# Side-chain substitutions in a minibinder against a bacterial lactamase

The target was a bacterial protein annotated as a lactamase, and the binder was an 89-residue miniprotein. All structures and changes in binding described here came from computation, not experiment.

Target sequence: MLPYLIGYGYNCPGGCNMEITWYGHSCFRLTERNLATVVTDPFDAETVGYEPLKLKADIVTVSHDAAGHNYLNAVKGYAHAITGPGEFEIGSVFITGVQTDGRGKKASEQPRNTLYVFDYDGLTVAHMGDLRQVPTQAEVEALGTVNIVLIPVGGGGGLNAAKAAEVVSLLEPNIVIPMHYATKGAKMPLDSLDKFLKEMGLHSHDESQPALKVSKSSLPDETKVVVLDYQHGYGSQERYHDGSQERYHDGSQGYHSG

Starting binder sequence: MSDDDRVRRVVVEDEDGNEYPGEAESRPSPRSDRPTWLVPAELLADAVGGPVEPITVYVRPRQPDPDTPFSLTVVTDAGDGREVRIRVR

Co-folded model of the target and the binder:
Amino acid sequence: MLPYLIGYGYNCPGGCNMEITWYGHSCFRLTERNLATVVTDPFDAETVGYEPLKLKADIVTVSHDAAGHNYLNAVKGYAHAITGPGEFEIGSVFITGVQTDGRGKKASEQPRNTLYVFDYDGLTVAHMGDLRQVPTQAEVEALGTVNIVLIPVGGGGGLNAAKAAEVVSLLEPNIVIPMHYATKGAKMPLDSLDKFLKEMGLHSHDESQPALKVSKSSLPDETKVVVLDYQHGYGSQERYHDGSQERYHDGSQGYHSG
Amino acid sequence: MSDDDRVRRVVVEDEDGNEYPGEAESRPSPRSDRPTWLVPAELLADAVGGPVEPITVYVRPRQPDPDTPFSLTVVTDAGDGREVRIRVR
């Protein structure tokens, strides 16, 4: 039963067109040559930690209206910010937003959360935002096929490690990238990544990597957990397409997420 | 699907609460067989008071929740962000 095991790590065999970079918390940059660049959930560093962000993108998405996820001033050059559910096409990237209401409490007492699926020429990336409960079957169906999931694992009002593992089992993605967990950069009290790795049946000793390079044709058959190092947001500005961050960063390359 | 399903009423609301009613035309999404309606780009331009960068916005009357507007921020040529909210009637 080889395909049901959860593995750790993934390296592109070559020719991968898409790159996913983590800047900490829930902030990612999704890039592919000739397609729009997305930045997800940019944060205010005074609120959540990390170094201040100074990013460029064509599109910004916001999963919910909270200081750690909605700091649009950190991103320049974007034509649109998507802050709610809907279906959008911008720069050849198709984006589906699926709203999950704060179940178990009145909506006025919990912020609404939007899950986003980004379709980069058939390769789908889901950003689960600040998901608090396992999604319903209807919500899962609305997401469609999910190849790569960016999923909160550190609690703090979002999914804890056990619930995150349950969501992974439900979605059956090819790649899982944990987010929203305790790191040296984070100010917020969150659970460690090790709790999530343990729930996935993995050892905590595997190395992280600076970014994911991936293509639809290179996806692993069985689910792989990929742990990314968070990057400094101001070192990846302008003309970025091949990971040449040293031209733009301040020498803080090589951070490891916790 | 009847001819009456080719159009849905939509309202775009600007930051000040001004409403810009319009009609979205049936247009299948290139990524889904689910029924979708295309919001006219000129309606977005009216709400922000000027031209908008290219964007295709699809809506569905049953999703999202009818009480939850679709929200996006449109950046004008002057670099100012303008929030709009889109509701399906």

The site consisted mainly of strands and adjoining loops, including target residues Y78 to I90, F94 and D119. Two binder strands paired with it through backbone hydrogen bonds: binder T56 and Y58 with target E89 and E87, and binder T73 and V75 with target A81 and A79. Each mutant was compared with the baseline, the best design up to that point.

## 1. V57Y+R60N

V57Y+R60N was strongly disfavored by the calculation. Binder V57, in strand 3, had rested against target F88, while R60, in the following loop, formed a salt bridge with target E87. Tyrosine added bulk and asparagine removed the charge, but the mutant could not be placed reliably on the target, and the two effects could not be separated.

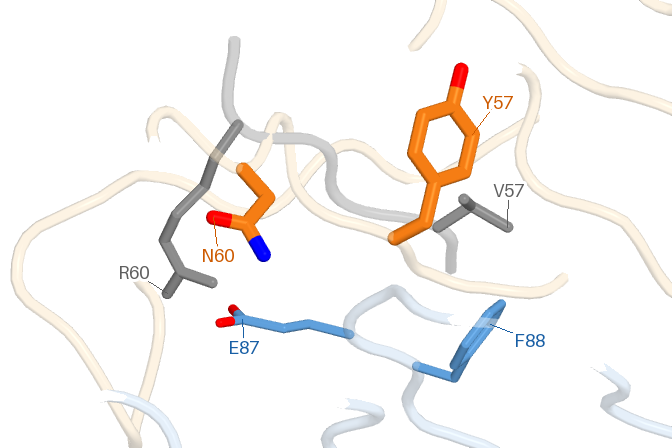
V57Y+R60N near target E87 and F88, with old side chains in gray, new ones in orange and target residues in blue. Only one of the repeated predictions is pictured each time, with dashes for its possible hydrogen bonds; the text goes by what most predictions agree on, which may be fewer bonds.

## 2. I55T+L72G

For I55T+L72G, the predicted effect was large and negative. Binder I55, in a loop, had lain against target H80 and I90, and L72, in strand 4, also touched H80. No dependable complex emerged. Both substitutions removed hydrophobic surface, and glycine may also have loosened the strand.

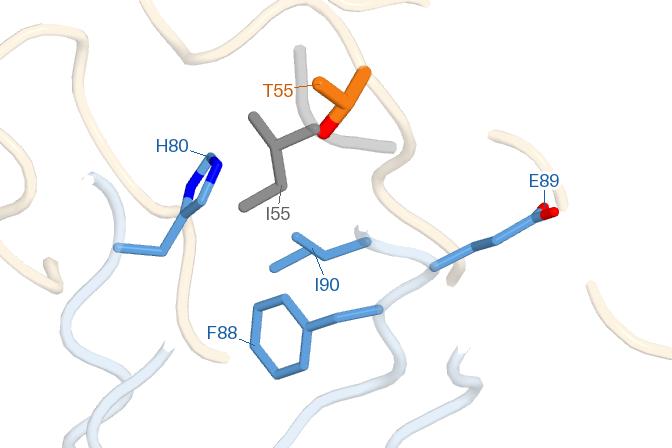
I55T with target H80, F88, E89 and I90.

## 3. P51N+I55Y

The calculation heavily disfavored P51N+I55Y. Binder loop position 51 had no persistent target contact as either residue. Y55 retained the isoleucine's partners, target H80 and I90, and reached A79 as well. However, binder V74 lost contact with H80, and hydrogen bonds from binder E53 to H80 and T68 to target R112 disappeared. The larger ring may have displaced its neighbors, although losing the proline could also have mattered.

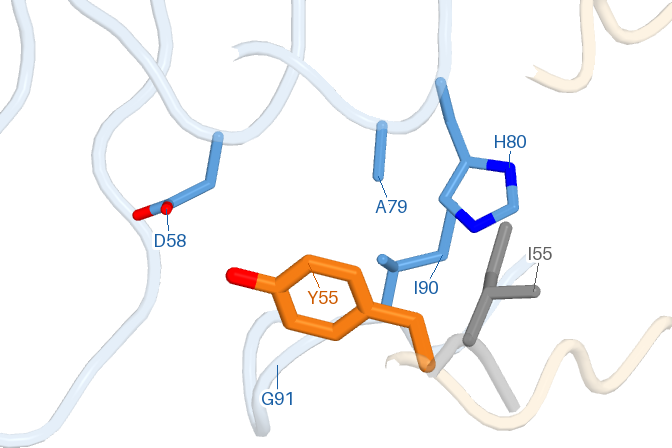
I55Y near target A79, H80 and I90, with the old binder superimposed on the new pose.

## 4. I55P+T73L

I55P+T73L had a strongly negative predicted effect. Binder T73, in strand 4, had both touched target A81 and paired with its backbone; the mutant's binding mode was uncertain. Proline probably could not replace isoleucine against target H80 and I90, and leucine lacks the β-branching that suits threonine to a strand. Either could have been responsible.

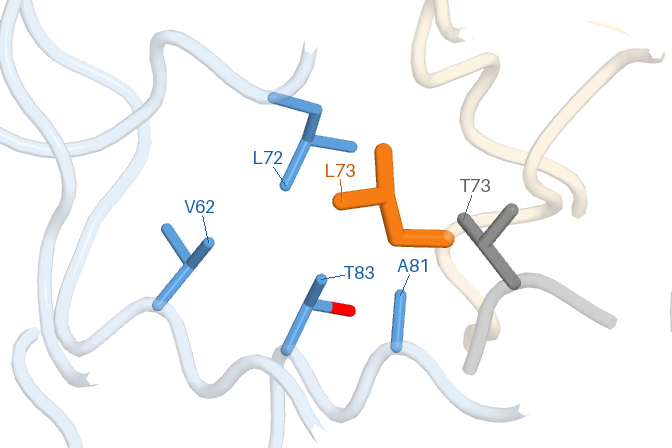
T73L with target V62, L72, A81 and T83.

## 5. V57W+F70I

V57W+F70I was disfavored by a wide margin in the calculation, which found no convincing arrangement for the complex. Binder F70, in strand 4, had covered target P85 and G86, and isoleucine offered a smaller surface. Tryptophan, like tyrosine earlier, may have been too large for the space V57 occupied beside target F88.

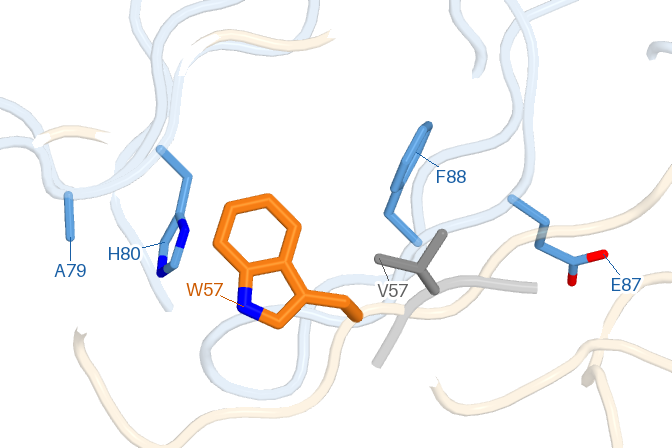
V57W with target A79, H80, E87 and F88.

## 6. T73V+G81P

The calculation favored T73V+G81P, and this mutant became the baseline. Binder V73 kept the threonine's backbone hydrogen bond and packing with target A81. In strand 5, where glycine had made no lasting contact, P81 grazed target Y78. These small differences did not clearly explain the gain. Valine preserves β-branching while replacing a hydroxyl with a methyl, and proline restricts the backbone, so either might have stabilized the bound shape.

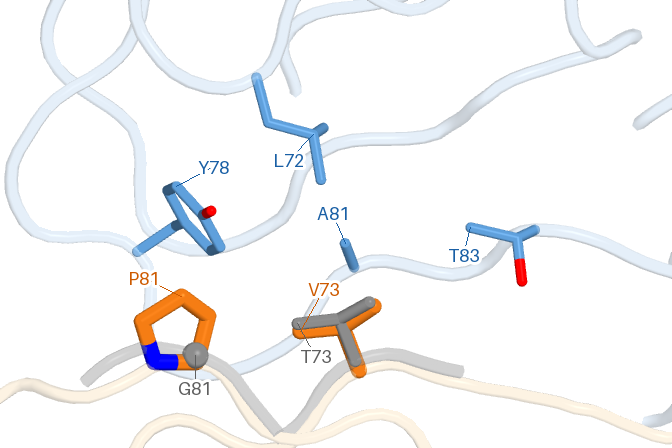
T73V+G81P with target L72, Y78, A81 and T83.

## 7. R34V+V57N

With R34V+V57N, the predicted effect was sharply negative, and no reliable pose was obtained. Binder R34, in a loop, had only brushed target E141, whereas V57 sat against target F88. A polar amide is a poor substitute for valine in such a contact. Together with the aromatic variants, this suggested that position 57 needed a small hydrophobic residue, although it was never changed alone.

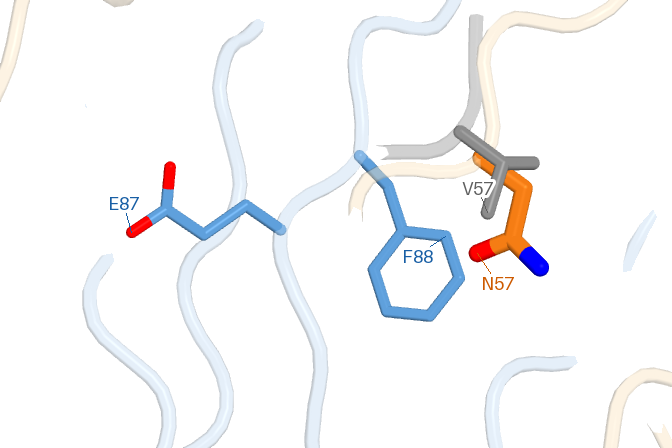
V57N with target E87 and F88.

## 8. R31H+V74S

R31H+V74S was markedly disfavored by the calculation. Binder R31 had extended from its loop onto target F94 and D119, and V74, in strand 4, had leaned on target H80. The mutant's position on the target was unresolved. Histidine is shorter than arginine and mostly neutral, and serine offers little nonpolar surface, so both contacts may have suffered.

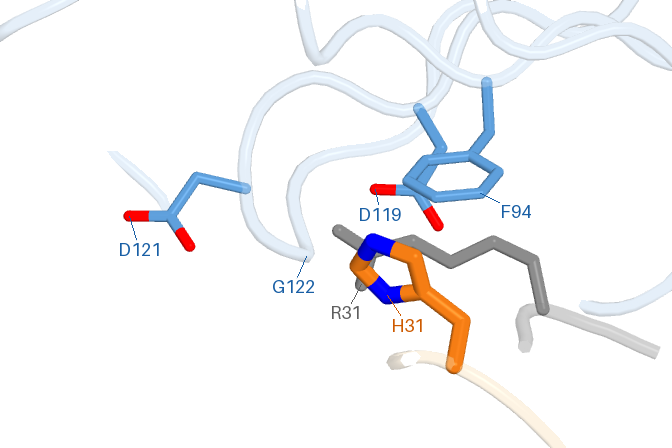
R31H with target F94, D119, D121 and G122.

## 9. R60H+L72F

The predicted effect of R60H+L72F was positive, and both substitutions joined T73V+G81P in the baseline. Binder L72 had by then been packing against target I82. Phenylalanine kept that contact and added target F88, which binder F70 now also reached. Meanwhile, H60 gave up the salt bridge to target E87 and made no regular contact. Binder T68 left target Q99, and S71 lost a hydrogen bond to target T83.

Aromatic packing around F88 plausibly outweighed these losses, though neither substitution was isolated. The salt bridge appeared dispensable in this setting, which made its loss a less likely explanation for the outcome of V57Y+R60N.

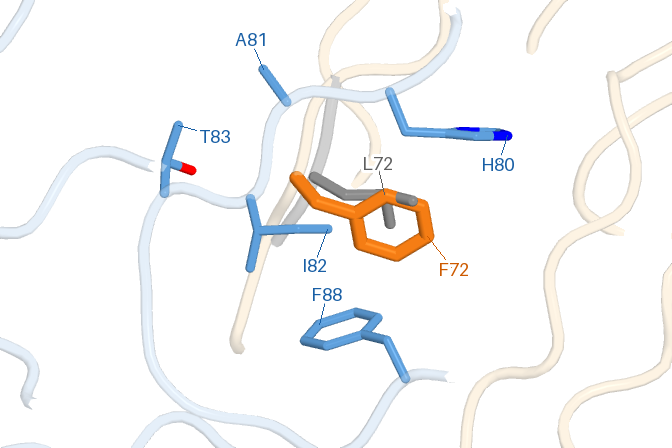
L72F with target H80, A81, I82, T83 and F88.

## 10. R31L+V75A

R31L+V75A was disfavored by the calculation. In the current baseline, binder R31 lay on target F94 and D119, formed a salt bridge with D119 and hydrogen-bonded to the backbone of target L143. Leucine touched target E87 and F94 but could supply neither polar interaction. In strand 4, A75 remained paired with target A79 but lost the valine's contact with Y78.

Binder Y58 and F70 also parted from target F94 and F88, respectively. A new backbone hydrogen bond between binder S71 and target G84 apparently did not compensate.

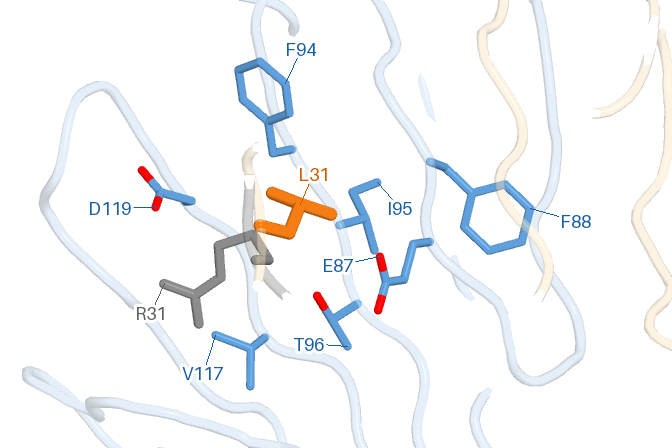
R31L with target E87, F94, T96, V117 and D119.

## 11. V74M+P81M

V74M+P81M produced a large negative predicted effect. Binder M74 still touched target H80, and M81 lay more fully against target Y78 than proline had, so the contacts did not account for the result. One possibility was that two flexible side chains supported the binder's strands less well than the more constrained valine and proline.

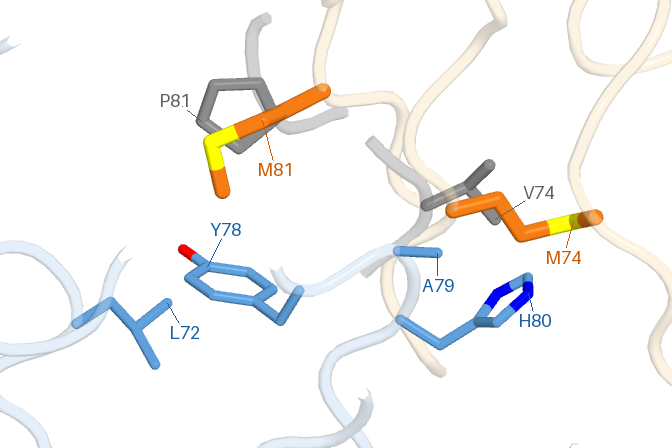
V74M+P81M with target L72, Y78, A79 and H80.

## 12. I55M+V74I

The calculation disfavored I55M+V74I. Binder M55 kept the contacts with target H80 and I90, but I74 only skimmed A79 and H80, where valine had packed against H80. Binder Y58 lost target F94, and F70 lost F88. New hydrogen bonds joined binder S32 to target E87 and S71 to T83, and binder T68 regained target Q99. Even conservative changes around H80 thus seemed able to shift the interface at the expense of aromatic packing.

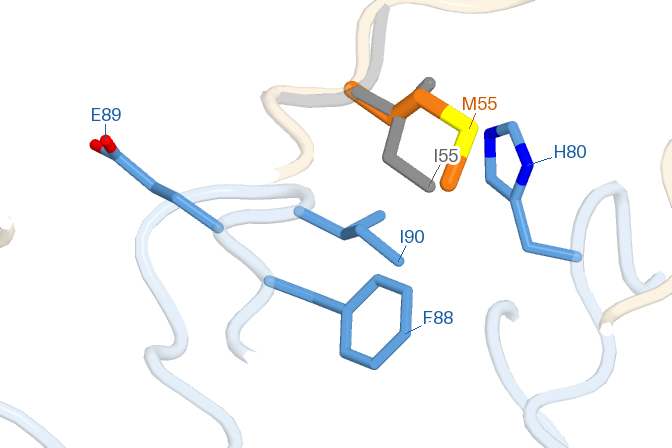
I55M with target H80, F88, E89 and I90.

## 13. R31A+P64F

For R31A+P64F, the predicted effect was negative. Binder A31 still touched target F94, but the arginine's interactions with D119 and L143 were gone. In another binder loop, P64 had rested on target P85, whereas phenylalanine found no stable partner. Binder S32 gained a hydrogen bond to target E87, while Y58 lost F94. Both substitutions removed contacts, so both may have contributed.

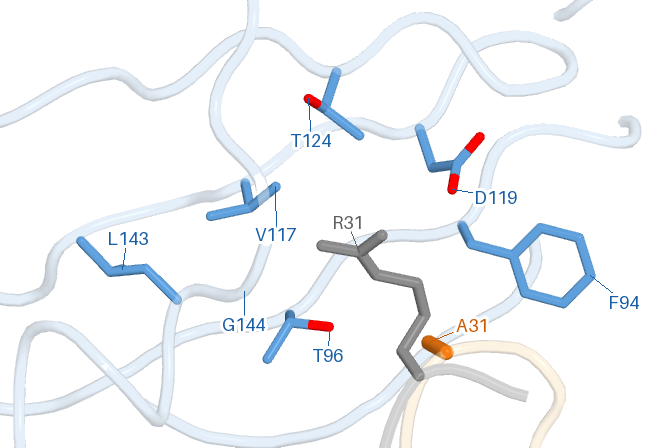
R31A with target F94, D119, L143 and surrounding residues.

## 14. R31Y+T68V

R31Y+T68V was strongly disfavored by the calculation. Binder Y31 lay against target F94 and D119 without the salt bridge or the hydrogen bond to L143, and neighboring P30 lost its contact with F94. Binder loop position 68 only glanced off target R112 as either residue. Considered alongside histidine, leucine and alanine, this suggested that position 31 depended on arginine's reach and charge as well as on packing.

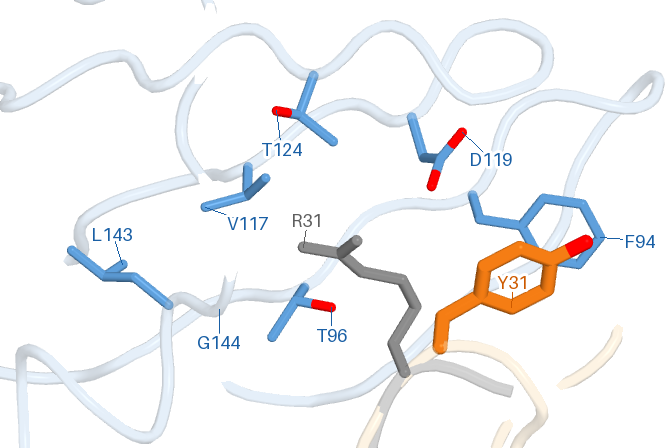
R31Y with target F94, D119, L143 and surrounding residues.

## 15. E53F+V73Q

The predicted effect of E53F+V73Q was large and negative. Binder F53, in a loop, kept the glutamate's contact with target A79 and backbone hydrogen bond to H80, and added packing against H80 and I90. Binder Q73 maintained its interactions with target A81 and gained a hydrogen bond to Y78. Contacts alone therefore offered no explanation. Glutamine, like leucine, lacks β-branching and may have suited the strand less well, or phenylalanine may have crowded the region around H80.

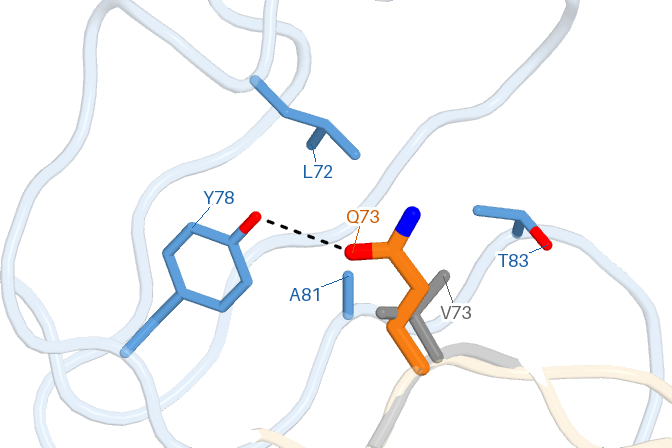
V73Q with target L72, Y78, A81 and T83.

## The best design and the target's preferences

The best design carried R60H+L72F+T73V+G81P and was strongly favored over the starting binder by the calculation, with a confidently modelled interface.

Final binder sequence: MSDDDRVRRVVVEDEDGNEYPGEAESRPSPRSDRPTWLVPAELLADAVGGPVEPITVYVHPRQPDPDTPFSFVVVTDAGDPREVRIRVR

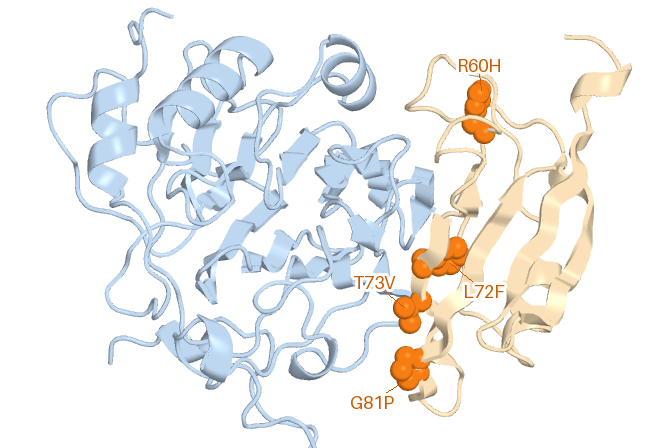
The final complex, with the target in pale blue, the binder in pale orange and side chains differing from the start as orange spheres.

The predictions favored a binder that kept its backbone pairing, through positions 56 and 58 with target E89 and E87, and through 73 and 75 with target A81 and A79. Around this framework they favored closely fitted hydrophobic side chains: binder I55 and V74 at target H80, V57, F70 and F72 at target F88, and P30 and Y58 at target F94. Arginine was preferred at binder position 31, where it could reach both target D119 and the L143 backbone, while a salt bridge from position 60 appeared optional. The favored design also had β-branched V73 and V75, with proline at 64 and 81.

Because substitutions came in pairs, these preferences remained inferences. The predictions argued against replacing binder R31, placing bulky or polar residues at 55 or 57, resizing V74, or putting a longer side chain without β-branching at 73, even where such changes added contacts.